Antibody swaps against a helix-turn-helix regulator

A surface that mixes long, positively charged side chains with hydrophobic ones poses a double problem: a binder has to cover the hydrocarbon without stranding the charges. The target here is a helix-turn-helix transcriptional regulator from the Bacteroidota/Chlorobiota group, and the binder is an antibody Fv, numbered sequentially along each chain. All structures and binding changes come from computation, not observation.

Target: MNQPLYDADVCVMTRFSALVSGKWKPIILYLIENDINRFSLMLAHMPKVSRKVLTDQLKQLEADGLISREELKTKEPKIVVYSLTDKGVSLRKLLGNIIEWSLSFEGETFRELYNDFLNMMPSSAKSLPCMLEEDGVKV

Starting design: VH: EVQLVESGGGLVQPGGSLRLSCAASGFTFNDYEIHWVRQAPGKGLEWVGAIFPVNGRTNYADSVKGRFTISADTSKNTAYLQMNSLRAEDTAVYYCARPGGSDNSIDFDYWGQGTLVTVSS VL: DIQMTQSPSSLSASVGDRVTITCRASQVIDDDLAWYQQKPGKAPKLLIYAADNLQSGVPSRFSGSGSGTDFTLTISSLQPEDFATYYCQQEENGLFTFGQGTKVEIK

Modelled complex:
């Protein structure tokens, strides 16, 4: 009897990879956890992301059960707020550990940039601290 | 109730300067972009620029870049448009506008009544 | 920059007419397009967002359609309050652009 050795469509490892795919999802989870939880607020803190990409990432995070989307019924129509689900909170904690592991192989410059991101430094003219891909900055 | 009120318009000579204000109420000021849109007499709408009050990021139309500066004072719930080196073609009604509260809002749900800036000798 | 071209620049119509206004982008945009109505002396009012979504409180005689480069605003049965100027608007990379406007006048 021959069974399939692997089916990527039902493999939990493949499903996990899809869950965290893309370069923006960890940043979005962190921002939402810190009450930067409306579209315009997130966009303000992610200067290199387009509106289209941010929309797609939020839809994927919601579809994966990591965030919830709520329309607030107030005098103002069309108020949308995002929150982490229990699954989202638990994944965010794991990502923090993964980021620390990754930083153990990086120089002091990347650690400083990551710490600035965690502190959300009030620097209105700066890019987000986690814009390190494609810059070639390594220590 | 969401309100945006422009002020500071008036008559100014070419090369002069003027500062407009957009006083906001009825919403959390830091949560929304504030945009400036102008309309020359008898003409269409022209986007001027925008600010994210939460961190001061700005964008500008090419027609005003280097001459106009948008700022915000979050303690006063007010955005400002500083206009320098004014030209006759800057004559317009200036509106401030706010996007909607939904995701991916590129649409302006709320507009002020506008303030007229006239640039002439 | 993306340029937005509206057609026609003006039109005359009677109450009850079906009115169609088009907006063409100089390059492909998704459905990130809004339509506004403006009456003399007033600020613009949002009618349609994301190409085909009707804003709350806007009469159902207004509809939007299109994608890519070509977009249409339709008023199925023109009413006296619909005589105004209509603008399309898009956003790309933090830059916003309006069409030049279409004035709808009483015939």
């Amino acid at each position: 009897m021959n069974q399939p050795l692997y089916d990527a469509d039902v493999c939990v490892m493949t499903r996990f990879s899809a869950l965290v795919s893309g370069k923006w999802k960890p940043i979005i989870l962190y921002l939402i956890e810190n009450d930067i939880n409306r579209f315009s607020l997130m966009l303000a803190h992610m200067p290199k992301v387009s509106r289209k990409v941010l929309t797609d990432q939020l839809k994927q995070l919601e579809a994966d059960g990591l965030i919830s989307r709520e329309e607030l019924k107030t005098k103002e129509p069309k108020i949308v707020v995002y929150s982490l689900t229990d699954k989202g909170v638990s994944l965010r904690k794991l990502l923090g550990n993964i980021i620390e592991w990754s930083l153990s192989f990086e120089g002091e410059t990347f650690r400083e940039l990551y710490n600035d991101f965690l502190n959300m430094m009030p620097s209105s003219a700066k890019s987000l601290p986690c814009m390190l891909e494609e810059d070639g900055v390594k220590v | 109730e969401v309100q945006l009120v422009e002020s500071g318009g008036g008559l100014v000579q070419p090369g002069g300067s003027l500062r407009l204000s957009c006083a906001a109420s009825g919403f959390t000021f830091n949560d929304y972009e504030i945009h400036w849109v102008r309309q020359a007499p008898g003409k269409g709408l022209e986007w001027v620029g925008a600010i994210f009050p939460v961190n001061g990021r700005t964008n500008y139309a090419d027609s005003v870049k280097g001459r106009f500066t948008i700022s915000a004072d979050t303690s006063k719930n007010t955005a400002y448009l500083q206009m320098n080196s004014l030209r006759a073609e800057d004559t317009a009604v200036y509106y401030c506008a706010r996007p909607g509260g939904s995701d991916n809002s590129i649409d302006f749900d709320y507009w002020g009544q506008g303030t007229l800036v006239t640039v002439s000798s | 920059d993306i340029q937005m071209t509206q057609s026609p620049s003006s039109l005359s119509a009677s109450v009850g007419d079906r009115v169609t206004i088009t907006c063409r982008a100089s390059q492909v945009i998704d459905d990130d397009l809004a339509w506004y109505q403006q009456k003399p002396g007033k600020a613009p009012k949002l009618l349609i967002y994301a190409a085909d979504n009707l804003q709350s409180g806007v009469p159902s005689r207004f509809s939007g359609s299109g994608s890519g480069t070509d977009f249409t605003l339709t008023i199925s049965s023109l009413q006296p309050e619909d005589f105004a100027t209509y603008y399309c608007q898009q956003e790309e990379n933090g830059l916003f652009t309006f069409g030049q406007g279409t004035k709808v006048e009483i015939k």

Each trial is made on the baseline, the best design so far, and compared with it. Binder residues are marked heavy or light; all others are the target's.

Under heavy Glu33→Asp, predicted affinity drops sharply. In the baseline this CDR-H1 glutamate forms a salt bridge with Arg51, while the variant has no reliable pose. Aspartate keeps the charge but is one carbon shorter, so reach probably matters.

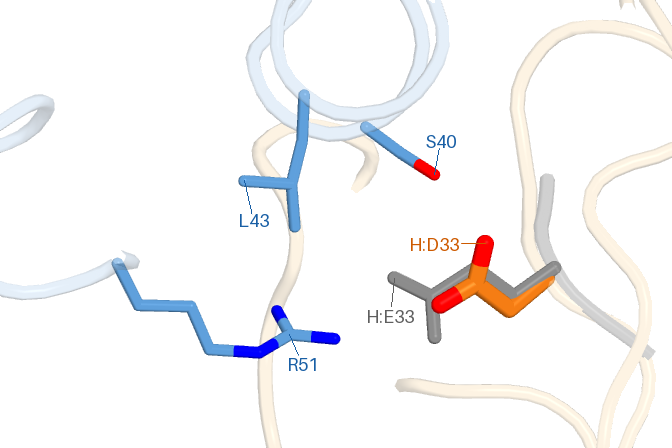
Heavy Glu33→Asp, laid onto the baseline pose, near Ser40, Leu43 and Arg51, with the old side chain gray, the new one orange and target residues blue. Only one of the repeated predictions is pictured each time, with dashes for its possible hydrogen bonds; some don't hold up in repeat predictions, and the text doesn't count them.

The heavy Ser102→Leu + Asn104→Gly variant is predicted to bind about as tightly as the baseline. In CDR-H3, the serine grazes Phe39, Lys78 and Val80, and leucine finds no lasting contact. Glycine gives up the asparagine's packing on Phe39 and Thr55, only brushing them and Arg51. Either both swaps matter little or they cancel.

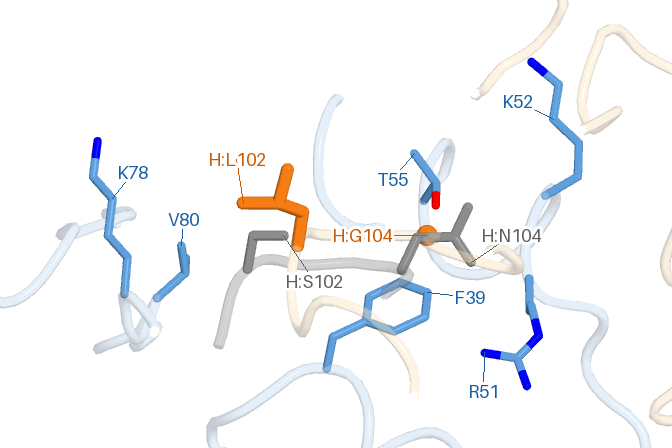
Heavy Ser102→Leu + Asn104→Gly with Phe39, Arg51, Lys52, Thr55, Lys78 and Val80.

With heavy Tyr110→Phe, affinity is expected to stay put. This CDR-H3 tyrosine only skims Glu76 and Pro77, and phenylalanine makes no consistent contact, so the hydroxyl seems to add little in this baseline.

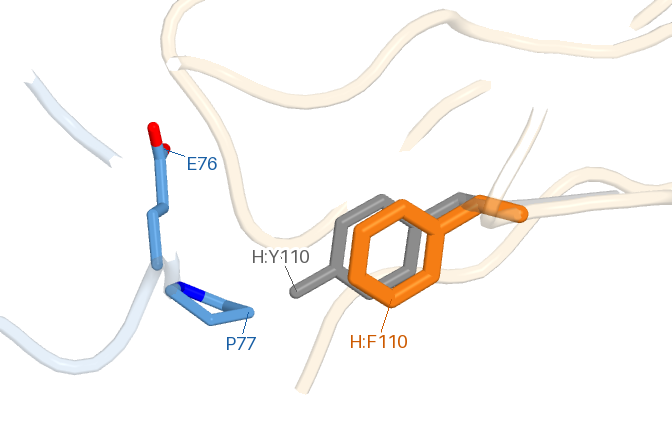
Heavy Tyr110→Phe beside Glu76 and Pro77.

Heavy Arg57→Val + Gly101→Ile leaves the modelled hold on the target looser. The CDR-H2 arginine hydrogen-bonds to the backbone of Leu43 and Ala44 and rests on Pro47; the CDR-H3 glycine lightly touches Lys78, Ile79 and Val80. The variant's placement is uncertain. Valine cannot make those hydrogen bonds and isoleucine may crowd the loop, so either could be responsible.

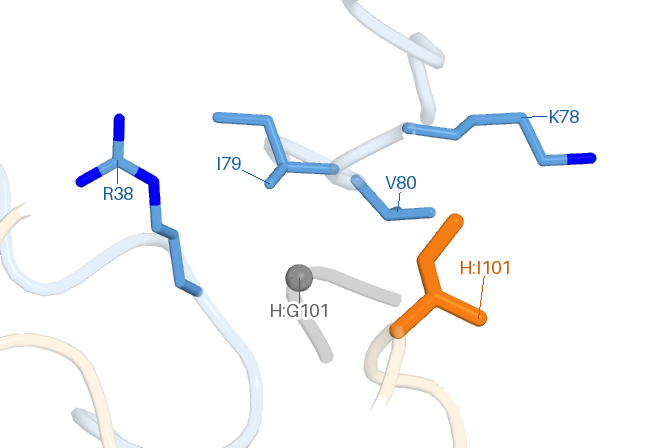
Heavy Gly101→Ile with Arg38, Lys78, Ile79 and Val80.

All told, the heavy Phe27→Met variant is predicted to bind much as before. The CDR-H1 ring's faint contact with Glu76 disappears, as does the packing of heavy Asn104 on Phe39. Neither appears essential.

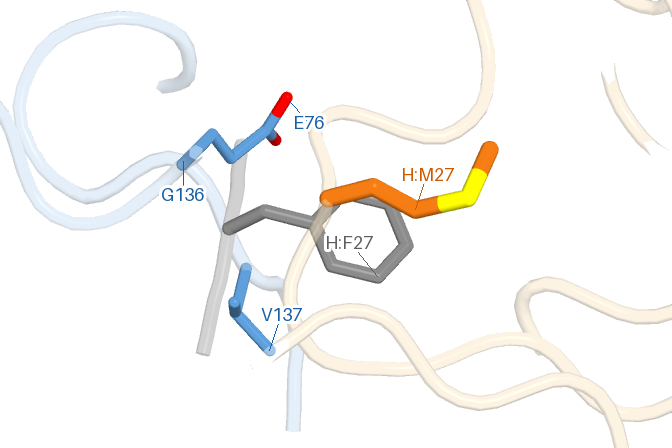
Heavy Phe27→Met with Glu76, Gly136 and Val137.

Under heavy Phe52→Thr, computed affinity falls steeply. The CDR-H2 ring lies against Leu43 and Ala44 on a target helix, and with threonine no dependable pose emerges. A small, partly polar side chain probably leaves this hydrophobic patch uncovered.

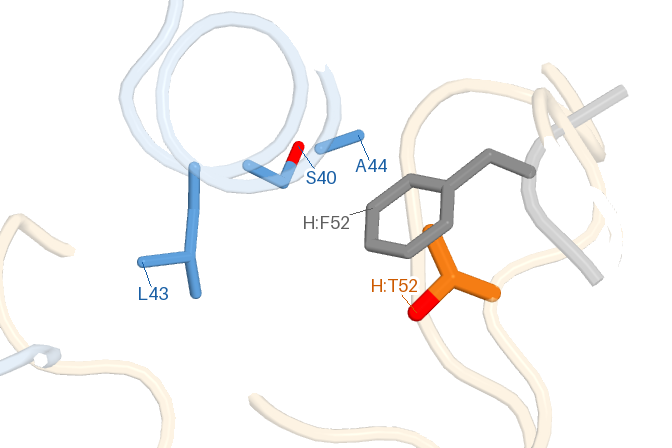
Heavy Phe52→Thr with Ser40, Leu43 and Ala44.

The complex with heavy Asp103→Trp + Asn104→Phe is predicted to be far weaker than the baseline. In CDR-H3, the aspartate pairs with Arg69 and hydrogen-bonds to Tyr82, while the asparagine sits against Phe39 and Thr55. The variant cannot be placed with confidence. Adjacent large rings may be too bulky here, though their effects are not separated.

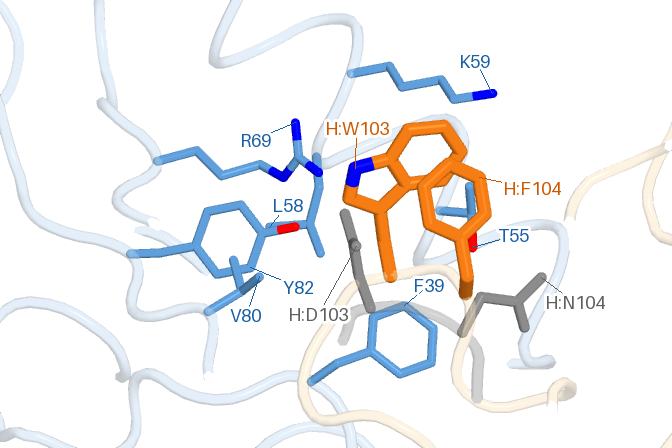
Heavy Asp103→Trp + Asn104→Phe with Phe39, Thr55, Leu58, Lys59, Arg69, Val80 and Tyr82.

In the event of heavy Asp31→Phe + Arg57→Glu, predicted affinity decreases. Phenylalanine cannot keep the CDR-H1 salt bridge to Arg38, and glutamate cannot donate the arginine's hydrogen bonds to the target backbone. No trustworthy pose remains, and either loss could explain the result.

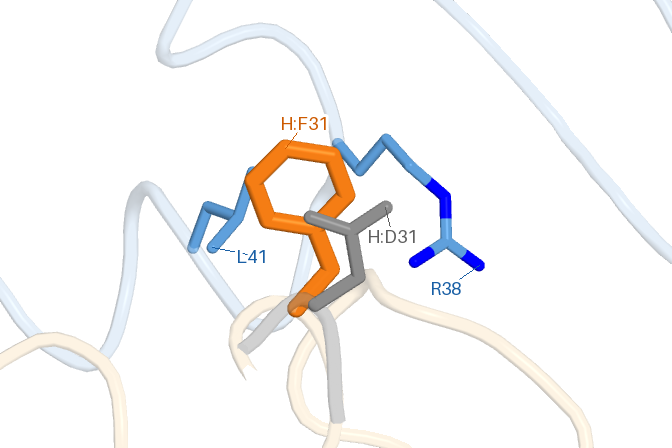
Heavy Asp31→Phe, laid onto the baseline pose, with Arg38 and Leu41.

Heavy Phe52→Ser + light Asp30→Glu leaves the computed hold much looser. The ring over Leu43 and Ala44 is removed, the CDR-L1 acid against Lys52 grows longer, and the pose is unresolved. Given the threonine result, serine is the likelier cause, but the light swap is not tested alone.

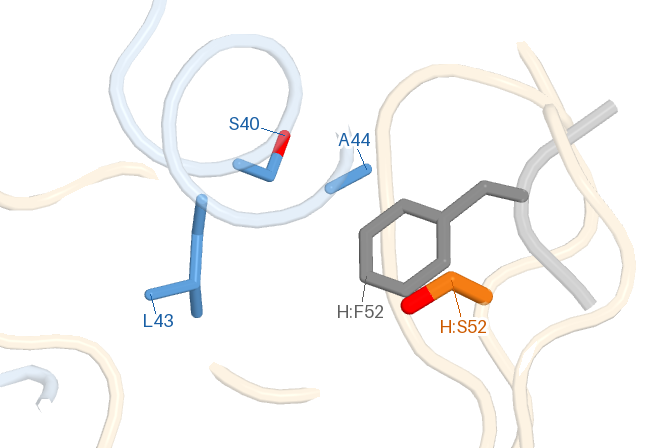
Heavy Phe52→Ser with Ser40, Leu43 and Ala44.

Overall, the heavy Tyr32→Glu + Asp103→Pro variant is predicted to bind more strongly, and it becomes the baseline. In CDR-H1, a tyrosine that packs on Arg38 and hydrogen-bonds to it and Glu76 gives way to a salt bridge with Arg38. Proline trades the aspartate's polar links to Arg69 and Tyr82 for packing on Phe39, Val80 and Tyr82. Heavy Tyr110 now engages Glu76 and Pro77, while heavy Asp31 stops packing on Arg38. An acid beside arginine and a compact ring on a hydrophobic patch are both plausible gains, and neither can take sole credit.

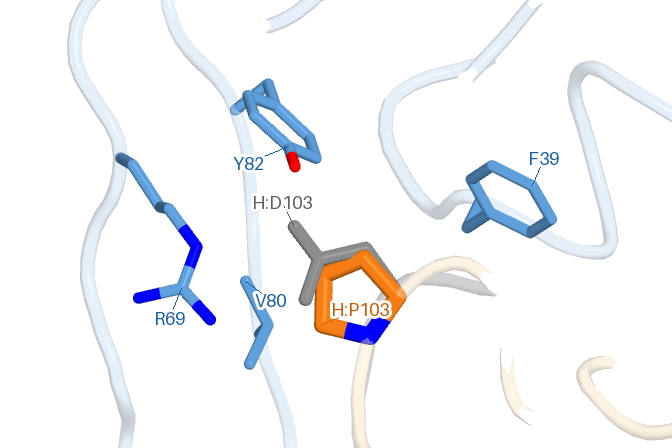
Heavy Asp103→Pro with Phe39, Arg69, Val80 and Tyr82.

Under heavy Arg98→Ile + Ser102→Asn, both in CDR-H3, predicted affinity holds steady. The arginine, initially paired with Glu76, rests on Pro77 in this baseline, and isoleucine scarcely reaches it. Asparagine grazes Lys78 just as serine does. A hydrogen bond to Ser40 passes from heavy Glu33 to the backbone of heavy Asp31, and light Phe96 meets Arg51, with no clear net effect.

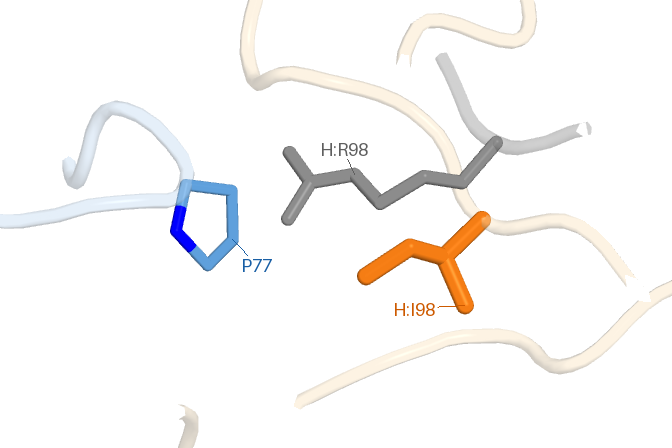
Heavy Arg98→Ile beside Pro77.

The complex with heavy Phe52→Trp + Arg98→Trp is modelled as about as tight as the baseline. Heavy Trp52 still covers Leu43 and Ala44, and adds packing on Ser40 and a hydrogen bond to its backbone. Heavy Trp98 extends from Pro77 to Ile79. Other contacts form nearby, while heavy Arg57 loses its bond to Ala44. The larger rings seem to fit, but extra contact brings no evident gain.

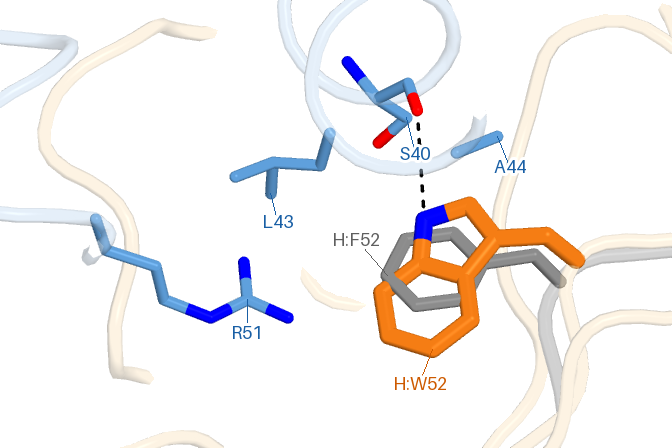
Heavy Phe52→Trp with Ser40, Leu43, Ala44 and Arg51.

With heavy Phe52→Ile, affinity is expected to decrease greatly. Isoleucine keeps the contact with Ala44 but misses Leu43. Alongside the threonine, serine and tryptophan variants, this suggests that hydrophobicity is not enough and the patch needs a broad aromatic face.

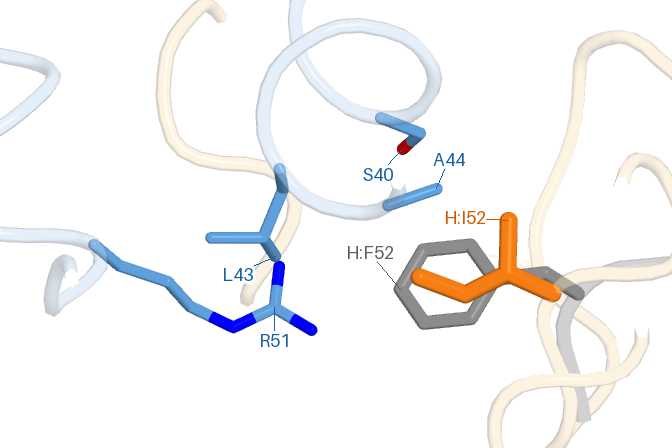
Heavy Phe52→Ile with Ser40, Leu43, Ala44 and Arg51.

Heavy Asn104→Gly leaves the predicted hold tighter, and it is carried into the baseline. The asparagine's hydrogen bond and packing with Thr55 give way to glancing contact with Phe39, Arg51 and Thr55. Heavy Asn55 gains packing on Ala44 as heavy Arg57 loses its bond there. These contacts do not explain the gain. Glycine may ease the turn next to heavy Pro103, which is absent when the same swap, paired with heavy Ser102→Leu, comes out even.

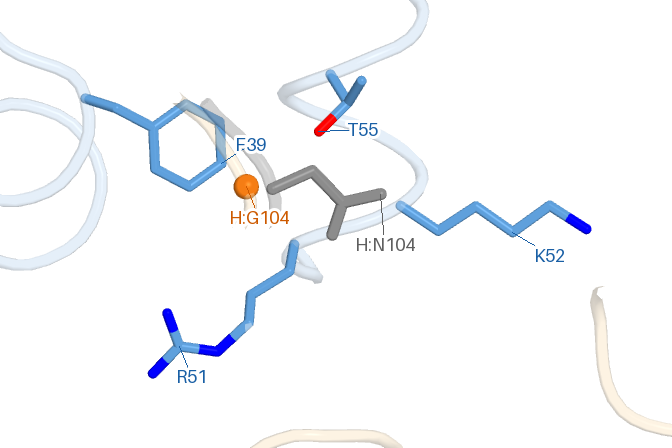
Heavy Asn104→Gly with Phe39, Arg51, Lys52 and Thr55.

All told, the light Glu92→Asp variant is predicted to bind no differently. Neither acid keeps contact with the target from this CDR-L3 position, which probably explains why shortening is tolerated here, unlike at heavy Glu33.

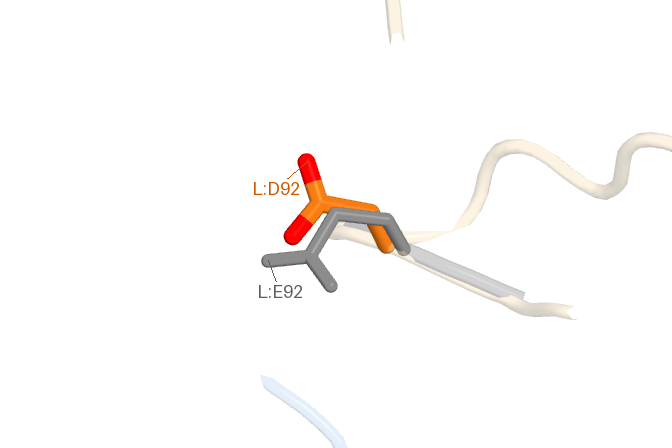
Light Glu92→Asp, with no target residue close enough to draw.

Under heavy Asn55→Lys + Gly101→Val, computed affinity goes far down. In CDR-H2, lysine lies along Ala44 and His45 but lacks the asparagine's hydrogen bond to the Ala44 backbone. Valine presses on Lys78 and Val80, which glycine only brushes. Despite some new contacts elsewhere, heavy Ser102 loses a hydrogen bond to Lys78 and heavy Pro103 leaves Phe39. Valine may displace the loop, consistent with the earlier isoleucine variant, but lysine could also be to blame.

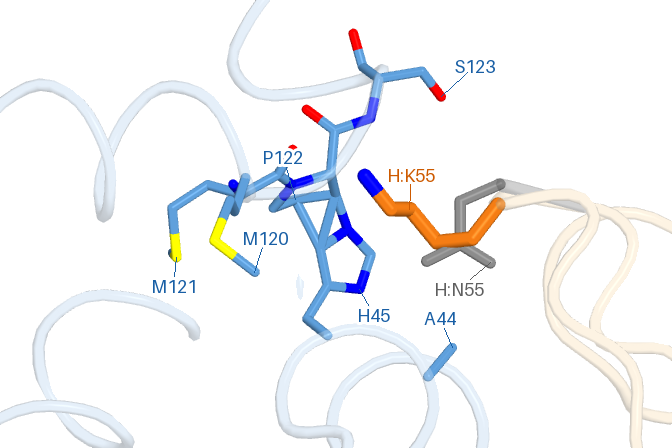
Heavy Asn55→Lys with Ala44, His45, Met120, Met121, Pro122 and Ser123.

The best design overall carries heavy Tyr32→Glu + Asp103→Pro + Asn104→Gly. It is predicted to bind far better than the start, with moderate confidence in the modelled interface.

Final design: VH: EVQLVESGGGLVQPGGSLRLSCAASGFTFNDEEIHWVRQAPGKGLEWVGAIFPVNGRTNYADSVKGRFTISADTSKNTAYLQMNSLRAEDTAVYYCARPGGSPGSIDFDYWGQGTLVTVSS VL: DIQMTQSPSSLSASVGDRVTITCRASQVIDDDLAWYQQKPGKAPKLLIYAADNLQSGVPSRFSGSGSGTDFTLTISSLQPEDFATYYCQQEENGLFTFGQGTKVEIK

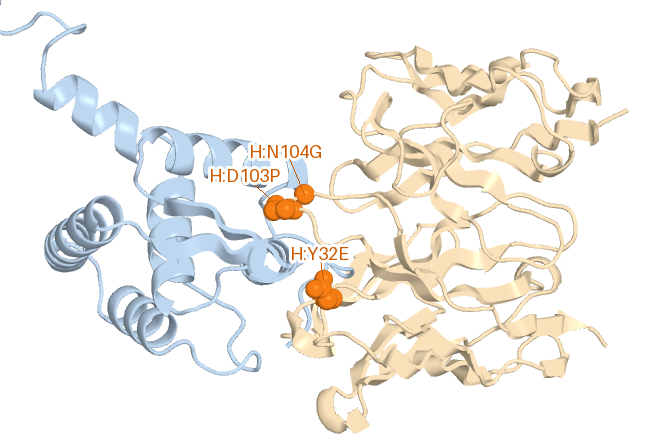
The whole final complex, with the target pale blue, the binder pale orange and side chains that differ from the start as orange spheres.

The predictions favor acids facing the target's basic residues around an aromatic contact. The clearest needs are a full-length glutamate at heavy 33 for Arg51 and an aromatic ring at heavy 52 over Leu43 and Ala44. In the best design, heavy Asp31 and Glu32 also pair with Arg38, light Glu91 with Arg51 and light Asp30 with Lys52, though none is tested alone. CDR-H3 fares best compact, with heavy Pro103 on Phe39, Val80 and Tyr82, flanked by glycines at heavy 101 and 104. Heavy Asn55 and Arg57 look worth keeping as hydrogen-bond donors to the target backbone, although that evidence comes from paired swaps. Heavy 27, 98, 102 and 110 and light 92 tolerate the changes tried. The predictions argue against a shorter acid at heavy 33, a non-aromatic residue at heavy 52 and, less certainly, added bulk at heavy 101, 103 and 104.